Mutational analysis of a nanobody designed against ribosomal RNA small subunit methyltransferase E

The nanobody covered a surface of loops, strands and part of a helix on ribosomal RNA small subunit methyltransferase E from Gammaproteobacteria. Nonpolar and charged side chains lay close together across this site. None of the structures was measured, and every gain, loss or unchanged result is likewise a computed estimate.

Target sequence: MRDIRLFADVPLQTGLELPLPAGAAQHALRVLRLKPGDPLTLFNGDGHQYPARLLTADPRVARVRIETVESPTRESPLRLTLLQSLARGEKMDWIVQKASELGVARIVPVSTERSEVKLDAARGEKRLEHWRAIAIAACEQCGRNTLPEVEAPVTLAAWLDAHAPSPSTTRWMLHPEGAIRPRELGIDASAATELAVGPEGGFGETDLATLRAHDCRALTLGPRILRTETAGIAALAALQALYGDF

Starting nanobody sequence: EVQLVESGGGVVQPGGSLRLSCAASGFTSDNAYDYWYRQAAGIERELIAAITSDGSEIYVDSVKGRFTISRDNSENTMYLQMNSLRAEDTGLYYCARRDRRLRLLHNFNRDNASWGQGTLVTVSS

Predicted complex (target, then binder):
Amino acid sequence: MRDIRLFADVPLQTGLELPLPAGAAQHALRVLRLKPGDPLTLFNGDGHQYPARLLTADPRVARVRIETVESPTRESPLRLTLLQSLARGEKMDWIVQKASELGVARIVPVSTERSEVKLDAARGEKRLEHWRAIAIAACEQCGRNTLPEVEAPVTLAAWLDAHAPSPSTTRWMLHPEGAIRPRELGIDASAATELAVGPEGGFGETDLATLRAHDCRALTLGPRILRTETAGIAALAALQALYGDF
Amino acid sequence: EVQLVESGGGVVQPGGSLRLSCAASGFTSDNAYDYWYRQAAGIERELIAAITSDGSEIYVDSVKGRFTISRDNSENTMYLQMNSLRAEDTGLYYCARRDRRLRLLHNFNRDNASWGQGTLVTVSS
């Protein structure tokens, strides 16, 4: 049985009949080829999912009826933030997609010293909209009912300055010098964990100094050098296996 | 900061009518969804009606055909016309506004909406 899941940024409630937002309607009717009477599941990020039925086939007025509400456990108790240095090309898209599948709570694209990607405010906003769409699609596929937060790009230093360390938050960076392994962390599932990943060229000396000044400690994933898009998702997977819901 | 003020509540006999208003002030946007929620004693708030940014109307079954939501963007006010009122419609009625442009396809969270203080509707014989 095909489980069709669509994000709808509207209130959802059992018994409600509502129009699908235009993008969701287009996807349901043109791409997924749903017909009146077909089942689908809606979610809006409130942590619930809402089994529904398609009522009409006209994309301009596609309507659904919410039949029930379900609250399956799909969110990891481990609250992970990925501070991802901007990467070239479609690598950022892949990182957002896979981090979402791995249960990340928040993705922060950061400008770092050695990043080759530069974004002004307008281009940053366009990229943010694009990455949020990717995170939505990832949740539609993997079954999450809460979207990971994707923040607007910011410099690494500005983000760290705006987010002071707290006793309930631990900070790590993927870097070989002075590193421990994920197994050695011993983090509490209730703790928030922030993980910084450098760009293709790694962290520069200024960035390392900034990270250390903000209580980021080094974490390694073994002896081989991982590409930036591999390193973050591998670390997320390891943390979920050791301390989260894998 | 958006502020919402409900008015129009009161005591009415079964079968009667009331019109609720929700005036918005402060910084507001044309790209918002507006909602009416109702809270009966001992029950959590429930959505009863909504109007989307493009004017589509949404109703729960218990009020469909009896209640009409509308919005006047030039007055920055939304309304709920309530006809054929029943005893079970008694409750505190809240309006809420969620500006979708500022959220960029964000997780739905009632704490991210602006809420009014509520207006009481009592339907009693």
């Amino acid at each position: 049985m095909r489980d069709i899941r669509l994000f709808a940024d509207v209130p959802l409630q059992t018994g409600l009949e509502l129009p699908l937002p235009a993008g969701a309607a287009q996807h349901a009717l043109r791409v997924l080829r749903l017909k009146p009477g077909d089942p689908l599941t809606l979610f809006n990020g409130d942590g619930h999912q809402y089994p529904a039925r398609l009522l009409t086939a006209d994309p301009r007025v596609a309507r659904v009826r919410i039949e029930t509400v379900e609250s399956p456990t799909r969110e990891s108790p481990l609250r992970l933030t990925l501070l991802q240095s901007l990467a070239r090309g479609e690598k950022m898209d892949w990182i957002v997609q896979k981090a979402s599948e791995l249960g990340v709570a928040r993705i922060v694209p950061v400008s770092t010293e050695r990043s080759e990607v530069k974004l002004d405010a307008a281009r940053g906003e366009k990229r943010l909209e694009h990455w949020r769409a990717i995170a939505i699609a990832a949740c539609e596929q993997c079954g999450r009912n809460t979207l990971p937060e994707v923040e607007a790009p910011v410099t690494l230093a500005a983000w760290l300055d705006a987010h002071a360390p707290s006793p309930s938050t631990t900070r790590w960076m993927l870097h070989p010098e002075g590193a421990i392994r994920p197994r050695e962390l011993g983090i509490d599932a209730s703790a928030a964990t922030e993980l910084a990943v450098g760009p293709e060229g790694g962290f520069g000396e200024t960035d390392l100094a900034t990270l250390r000044a903000h209580d980021c400690r080094a974490l390694t994933l073994g002896p081989r050098i991982l590409r930036t898009e591999t390193a973050g998702i591998a670390a997320l997977a390891a943390l979920q296996a050791l301390y989260g819901d894998f | 900061e958006v502020q919402l003020v409900e008015s129009g509540g009161g005591v009415v006999q079964p079968g009667g009518s009331l019109r609720l208003s929700c005036a918005a002030s402060g910084f507001t946007s044309d790209n918002a969804y507006d909602y009416w929620y109702r809270q009966a004693a001992g029950i959590e708030r429930e959505l009863i009606a909504a109007i989307t940014s493009d004017g589509s109307e949404i109703y729960v079954d218990s009020v469909k055909g009896r209640f009409t939501i509308s919005r006047d963007n030039s007055e920055n006010t939304m309304y709920l016309q309530m006809n054929s009122l029943r005893a079970e419609d008694t409750g505190l009625y809240y309006c809420a506004r969620r500006d979708r442009r500022l959220r960029l396809l964000h997780n739905f969270n009632r704490d991210n909406a602006s809420w009014g203080q509520g207006t009481l509707v009592t339907v009693s014989s």

Residues were numbered sequentially along each chain, without an antibody numbering scheme. Each nanobody mutant was built from and compared with the reference, the best design up to that point.

(1) Mutating isoleucine 58 to glutamate, leucine 104 to arginine and leucine 105 to isoleucine was predicted to weaken binding. In the reference, Ile58 of CDR2 rested against target Leu16, Leu18 and Pro19, while Leu104 and Leu105 of CDR3 met target Arg132 and Ile136, respectively. The mutant could not be placed reliably, but a carboxylate on a nonpolar patch and an arginine facing another arginine were both plausible liabilities.

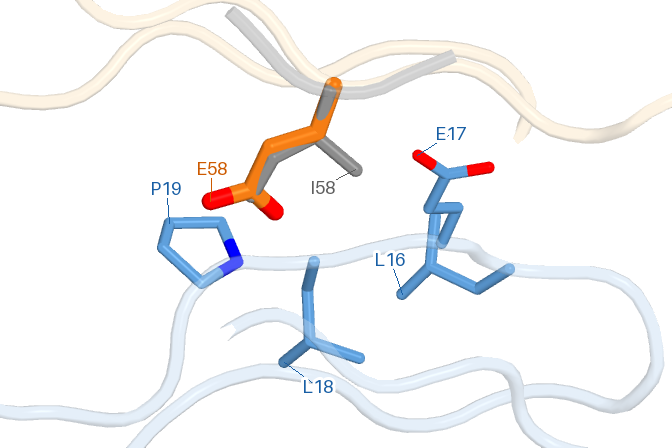
Isoleucine 58 to glutamate is shown with target Leu16, Glu17, Leu18 and Pro19, with the old side chain gray, the new one orange and target residues blue. Dashes in these pictures mark polar contacts in a single prediction; the discussion ignores those that don't recur across predictions.

(2) Predicted affinity decreased sharply with serine 56 to tyrosine, tyrosine 59 to arginine and arginine 103 to tryptophan. The original residues made only glancing contacts: Ser56 of CDR2 with target Pro19, Tyr59 of CDR2 with target Leu16 and Glu17, and Arg103 of CDR3 with target Arg132. These did not explain so large a loss, and the mutant's position on the target was uncertain.

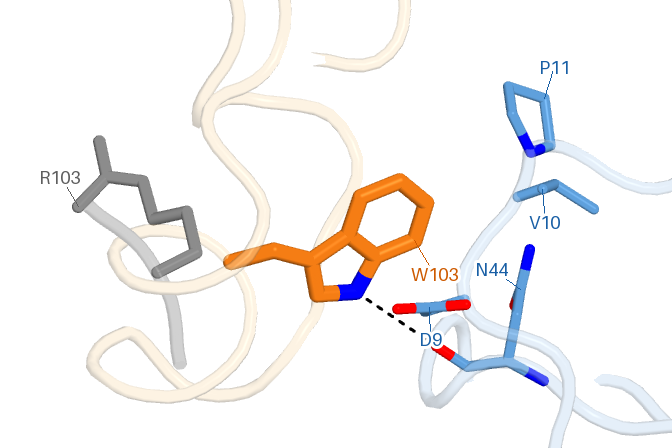
Arginine 103 to tryptophan is shown with target Asp9, Val10, Pro11 and Asn44.

(3) For tyrosine 33 to aspartate, arginine 98 to glycine and leucine 104 to phenylalanine, the predicted effect was negative. Tyr33 of CDR1 had lain against target Val10, binder Arg98 in CDR3 had formed a salt bridge with target Asp9, and binder Leu104 had contacted target Arg132. No dependable complex was obtained. Glycine cannot keep that salt bridge and may also have loosened the loop, although its share of the loss was not isolated.

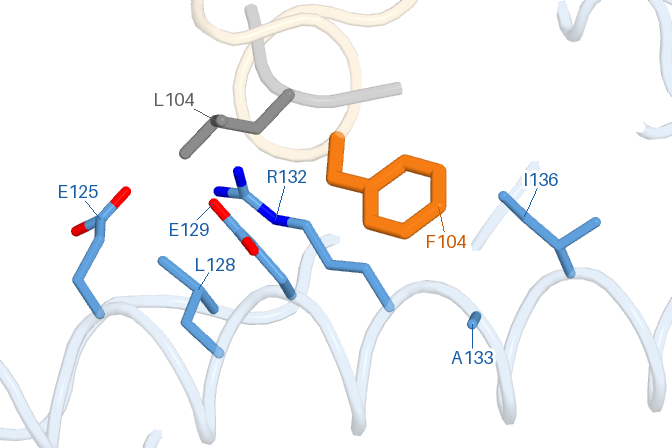
Leucine 104 to phenylalanine is overlaid on the reference pose, with target Leu128, Glu129, Arg132 and Ile136.

(4) The modelled interface deteriorated greatly with tyrosine 33 to arginine, arginine 98 to lysine and leucine 105 to arginine. The replaced residues had engaged target Val10, Asp9 and Ile136, respectively, and the new contacts could not be assigned. Lysine kept the positive charge but lacked the guanidinium group that pairs well with a carboxylate. This may have mattered, as may the introduction of charges beside nonpolar target residues.

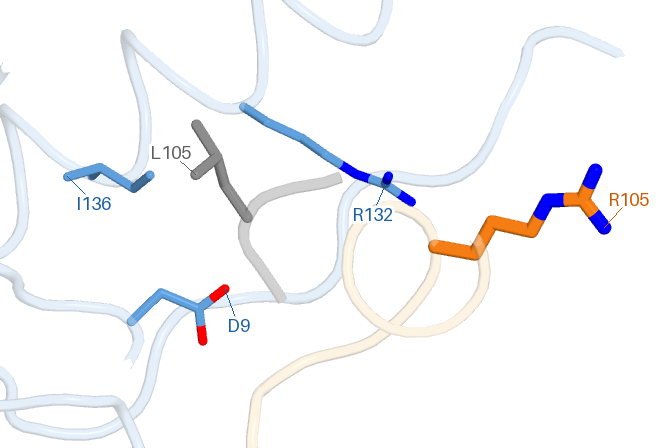
Leucine 105 to arginine is overlaid on the reference pose, with target Asp9, Arg132 and Ile136.

(5) Isoleucine 58 to valine, leucine 104 to glutamate and asparagine 107 to serine were together predicted to weaken binding severely. Asn107 of CDR3 had fitted against target Gly45, Thr146 and Leu147, hydrogen bonding to the backbone of the last. The mutant had no trustworthy orientation, but its shorter side chains at 58 and 107 may have fallen short of their partners. An acidic residue offered to target Arg132 evidently did not compensate.

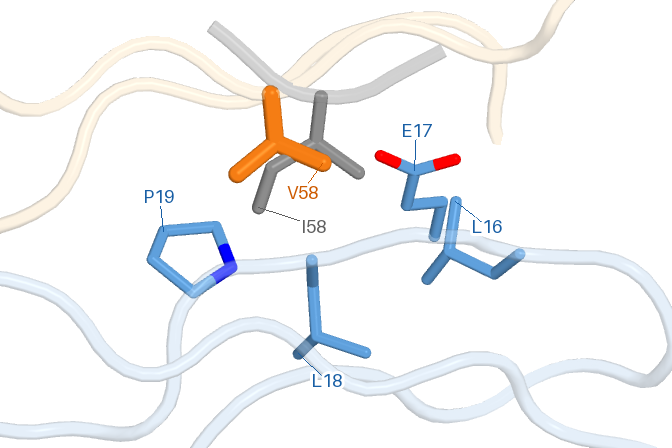
Isoleucine 58 to valine is shown with target Leu16, Glu17, Leu18 and Pro19.

(6) A large decrease in predicted affinity followed arginine 98 to lysine, histidine 106 to arginine and phenylalanine 108 to valine, all in CDR3. Binder Phe108 had nestled against target Pro11, Asn44 and Asp46 and shared a main-chain hydrogen bond with Asn44, whereas binder His106 only brushed the surface. The new arrangement was unresolved. Valine probably filled less of the ring's space, and lysine may have paired less well with target Asp9.

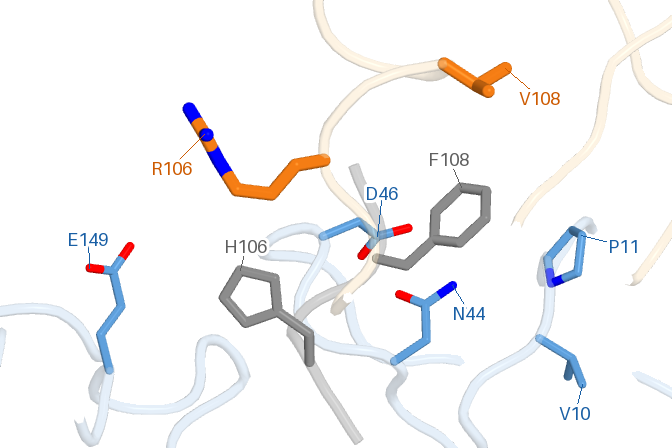
Phenylalanine 108 to valine and histidine 106 to arginine are overlaid on the reference pose, with target Pro11, Asn44, Asp46 and Glu149.

(7) Serine 56 to isoleucine, histidine 106 to tyrosine and phenylalanine 108 to glutamine had a negative predicted effect. Of the three original binder residues, only Phe108 had made substantial contacts. Exchanging its ring for a flexible polar amide was therefore a likely cause, although this mutant also lacked a reliable placement. The starting design remained the reference.

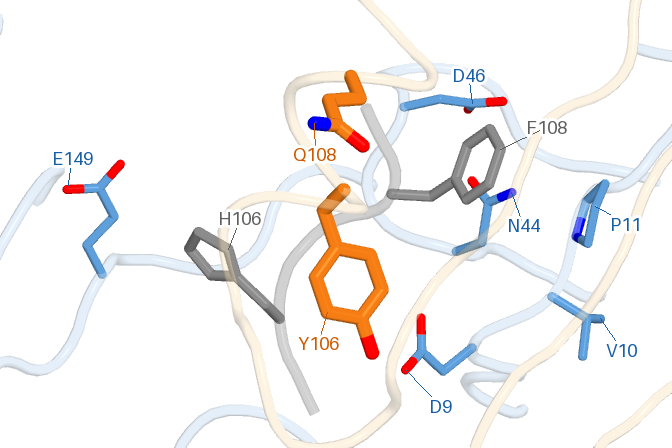
Phenylalanine 108 to glutamine and histidine 106 to tyrosine are overlaid on the reference pose, with target Pro11, Asn44, Asp46 and Glu149.

(8) Mutating isoleucine 58 to methionine was predicted to strengthen binding greatly. Isoleucine had contacted target Leu16, Leu18 and Pro19, whereas methionine lay against target Val10 and Leu18. Its longer, unbranched, nonpolar side chain appeared to span the gap between the target's loop and strand, a role for which valine would be too short and glutamate too polar. This mutant became the reference.

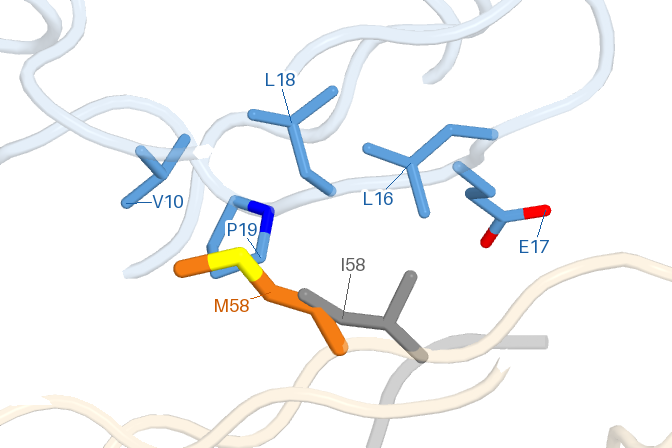
Isoleucine 58 to methionine is shown with target Val10, Leu16, Leu18 and Pro19.

(9) With tyrosine 35 to phenylalanine, threonine 52 to isoleucine and leucine 104 to tryptophan, predicted affinity decreased steeply. Phe35 of CDR1 kept the contact with target Pro11, and the binder backbone at 104 still hydrogen bonded to target Arg132, as in the new reference. Ile52 of CDR2 grazed target Val10, where threonine had made no lasting contact, and framework Asp61 gained packing against target Arg65. These modest differences left the loss unexplained.

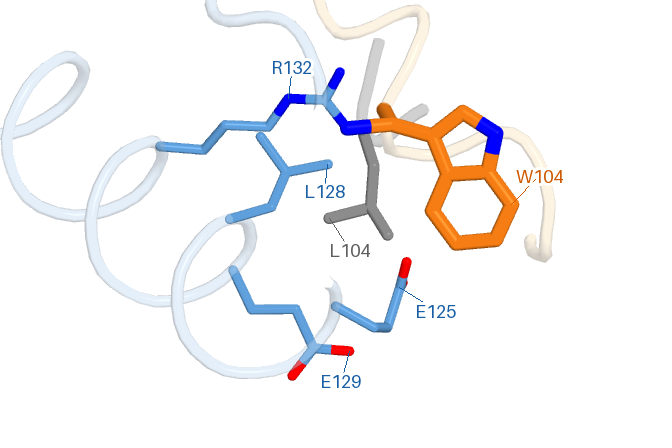
Leucine 104 to tryptophan is shown with target Glu125, Leu128, Glu129 and Arg132.

(10) Tyrosine 35 to methionine, leucine 104 to asparagine and asparagine 107 to serine caused the modelled interface to deteriorate markedly. Binder Met35 still met target Pro11, but position 104 lost its hydrogen bond to target Arg132. Binder Ser107 only skimmed target Gly45 and Asp46 and no longer bonded to target Leu147. Binder Phe108 also lost its main-chain bond to target Asn44. This loosening of CDR3 probably outweighed a new contact between binder Met58 and target Leu16.

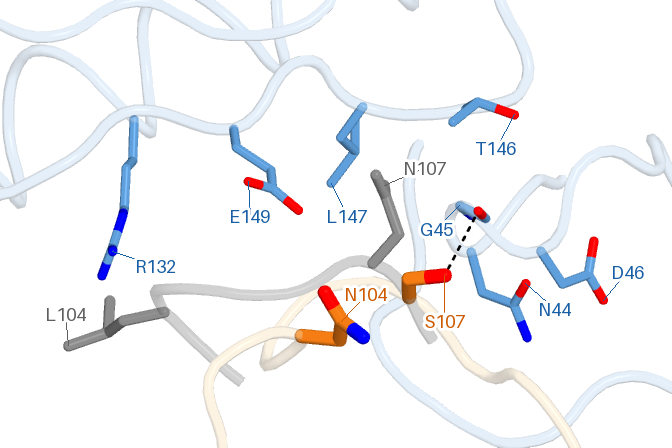
Asparagine 107 to serine and leucine 104 to asparagine are shown with target Asn44, Gly45, Arg132, Thr146 and Leu147.

(11) With tyrosine 33 to aspartate, threonine 52 to leucine and histidine 106 to glycine, predicted affinity increased. Binder position 33 gave up its contact with target Val10 and only brushed target Asp9, while the previously unengaged position 52 now covered Val10. Binder Gly106 kept a faint contact with target Arg132 but none with Glu149, and binder Met58 added target Leu16 to its partners. Leucine seemed to take over the tyrosine's nonpolar role, although no single mutation could be credited. All three were carried into the new reference.

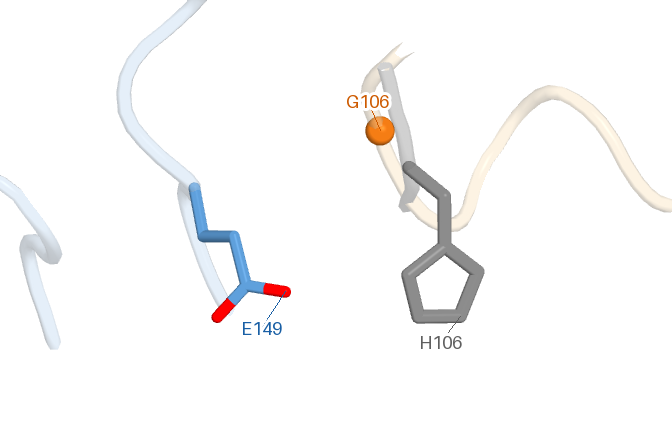
Histidine 106 to glycine is shown with target Glu149.

(12) The predicted effect of arginine 98 to proline, asparagine 107 to valine and phenylalanine 108 to tyrosine was strongly negative. Binder Pro98 and Val107 made no persistent contacts, which removed a salt bridge to target Asp9 and the hold on target Gly45, Thr146 and Leu147. Binder Tyr108 lay against target Asp9 and Pro11, without phenylalanine's contacts to Val10 and Asn44 or its main-chain hydrogen bond. Any of these CDR3 losses could have contributed.

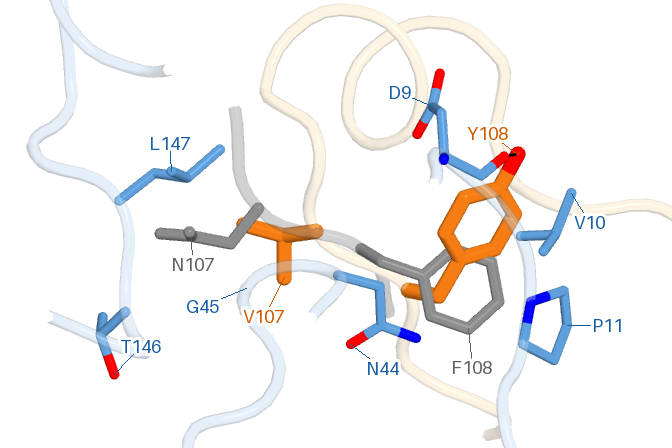
Phenylalanine 108 to tyrosine and asparagine 107 to valine are shown with target Asp9, Pro11, Asn44, Gly45, Thr146 and Leu147.

(13) Aspartate 30 to serine, arginine 100 to proline and leucine 105 to arginine left predicted affinity essentially unchanged. Position 30 in CDR1 had no stable contact in either form, and binder position 105 touched the target only lightly before and after. Binder Pro100 lost a salt bridge to target Asp9, perhaps tolerably because binder Arg98 paired with the same carboxylate. The reference was retained.

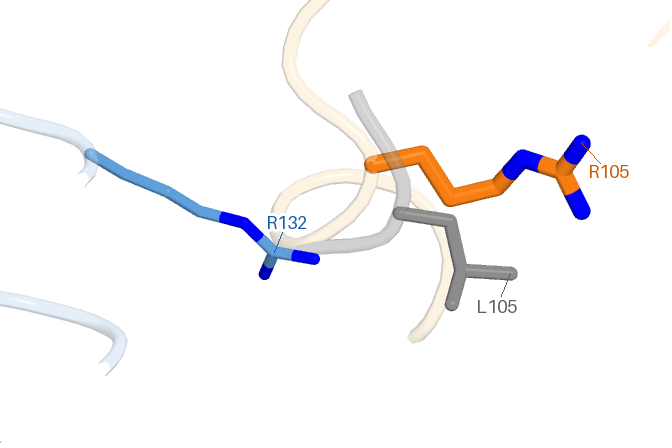
Leucine 105 to arginine is shown with target Arg132.

(14) Mutating leucine 52 to valine was predicted to weaken binding. Leucine had sat against target Val10, which the shorter valine scarcely reached, and binder Phe108 lost its packing against target Asn44. This single mutation suggested that position 52 needed reach as well as nonpolar character.

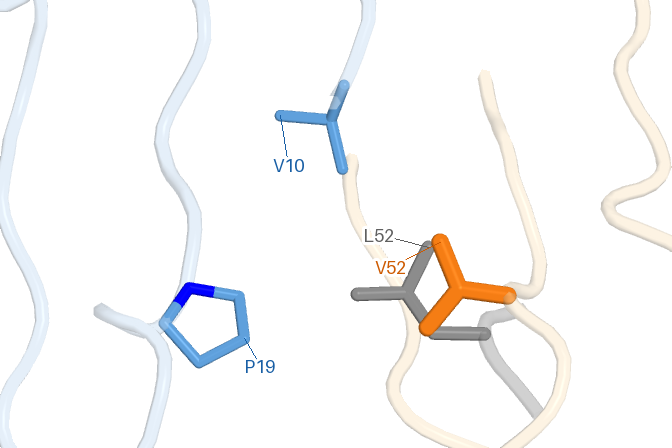
Leucine 52 to valine is shown with target Val10 and Pro19.

Mutant 11 was the best design overall, with a confidently modelled interface and a predicted affinity far above that of the starting nanobody. It carried tyrosine 33 to aspartate, threonine 52 to leucine, isoleucine 58 to methionine and histidine 106 to glycine.

Final nanobody sequence: EVQLVESGGGVVQPGGSLRLSCAASGFTSDNADDYWYRQAAGIERELIAAILSDGSEMYVDSVKGRFTISRDNSENTMYLQMNSLRAEDTGLYYCARRDRRLRLLGNFNRDNASWGQGTLVTVSS

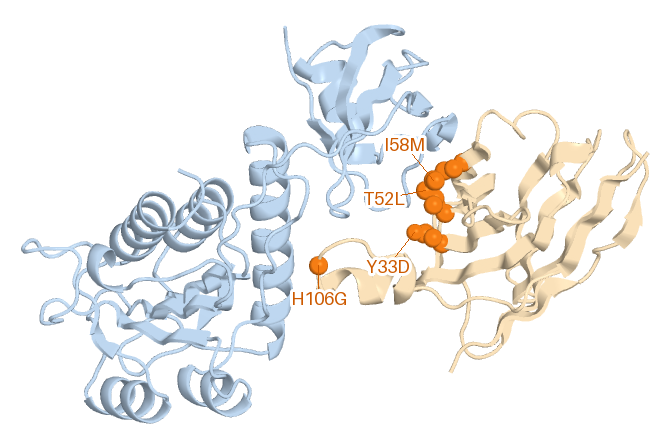
The final complex is shown with the target pale blue, the binder pale orange and the side chains that differ from the start as orange spheres.

The predictions favored a binder that reached the target's Val10, Leu16 and Leu18 patch with long nonpolar side chains. Methionine at binder position 58 and leucine at 52 had the clearest support, each outranking a β-branched residue in a single-mutation comparison. Around them, binder Tyr35 and Leu47 covered target Pro11, binder Tyr59 and Asp61 made main-chain hydrogen bonds to the target strand, and binder Asp61 and Lys64 formed salt bridges with target Arg65 and Glu17, respectively.

In CDR3, the predictions favored keeping Arg98 opposite target Asp9, Asn107 for its hydrogen bond to the backbone of target Leu147, and Phe108 against target Val10, Pro11 and Asn44. Every mutant that altered one of these, or binder Tyr35 or Leu104, ranked lower, though always alongside other mutations. Binder positions 30, 100 and 105 tolerated change in the final design. The models chiefly argued against short or charged side chains on the nonpolar patch and against replacing the three CDR3 anchors.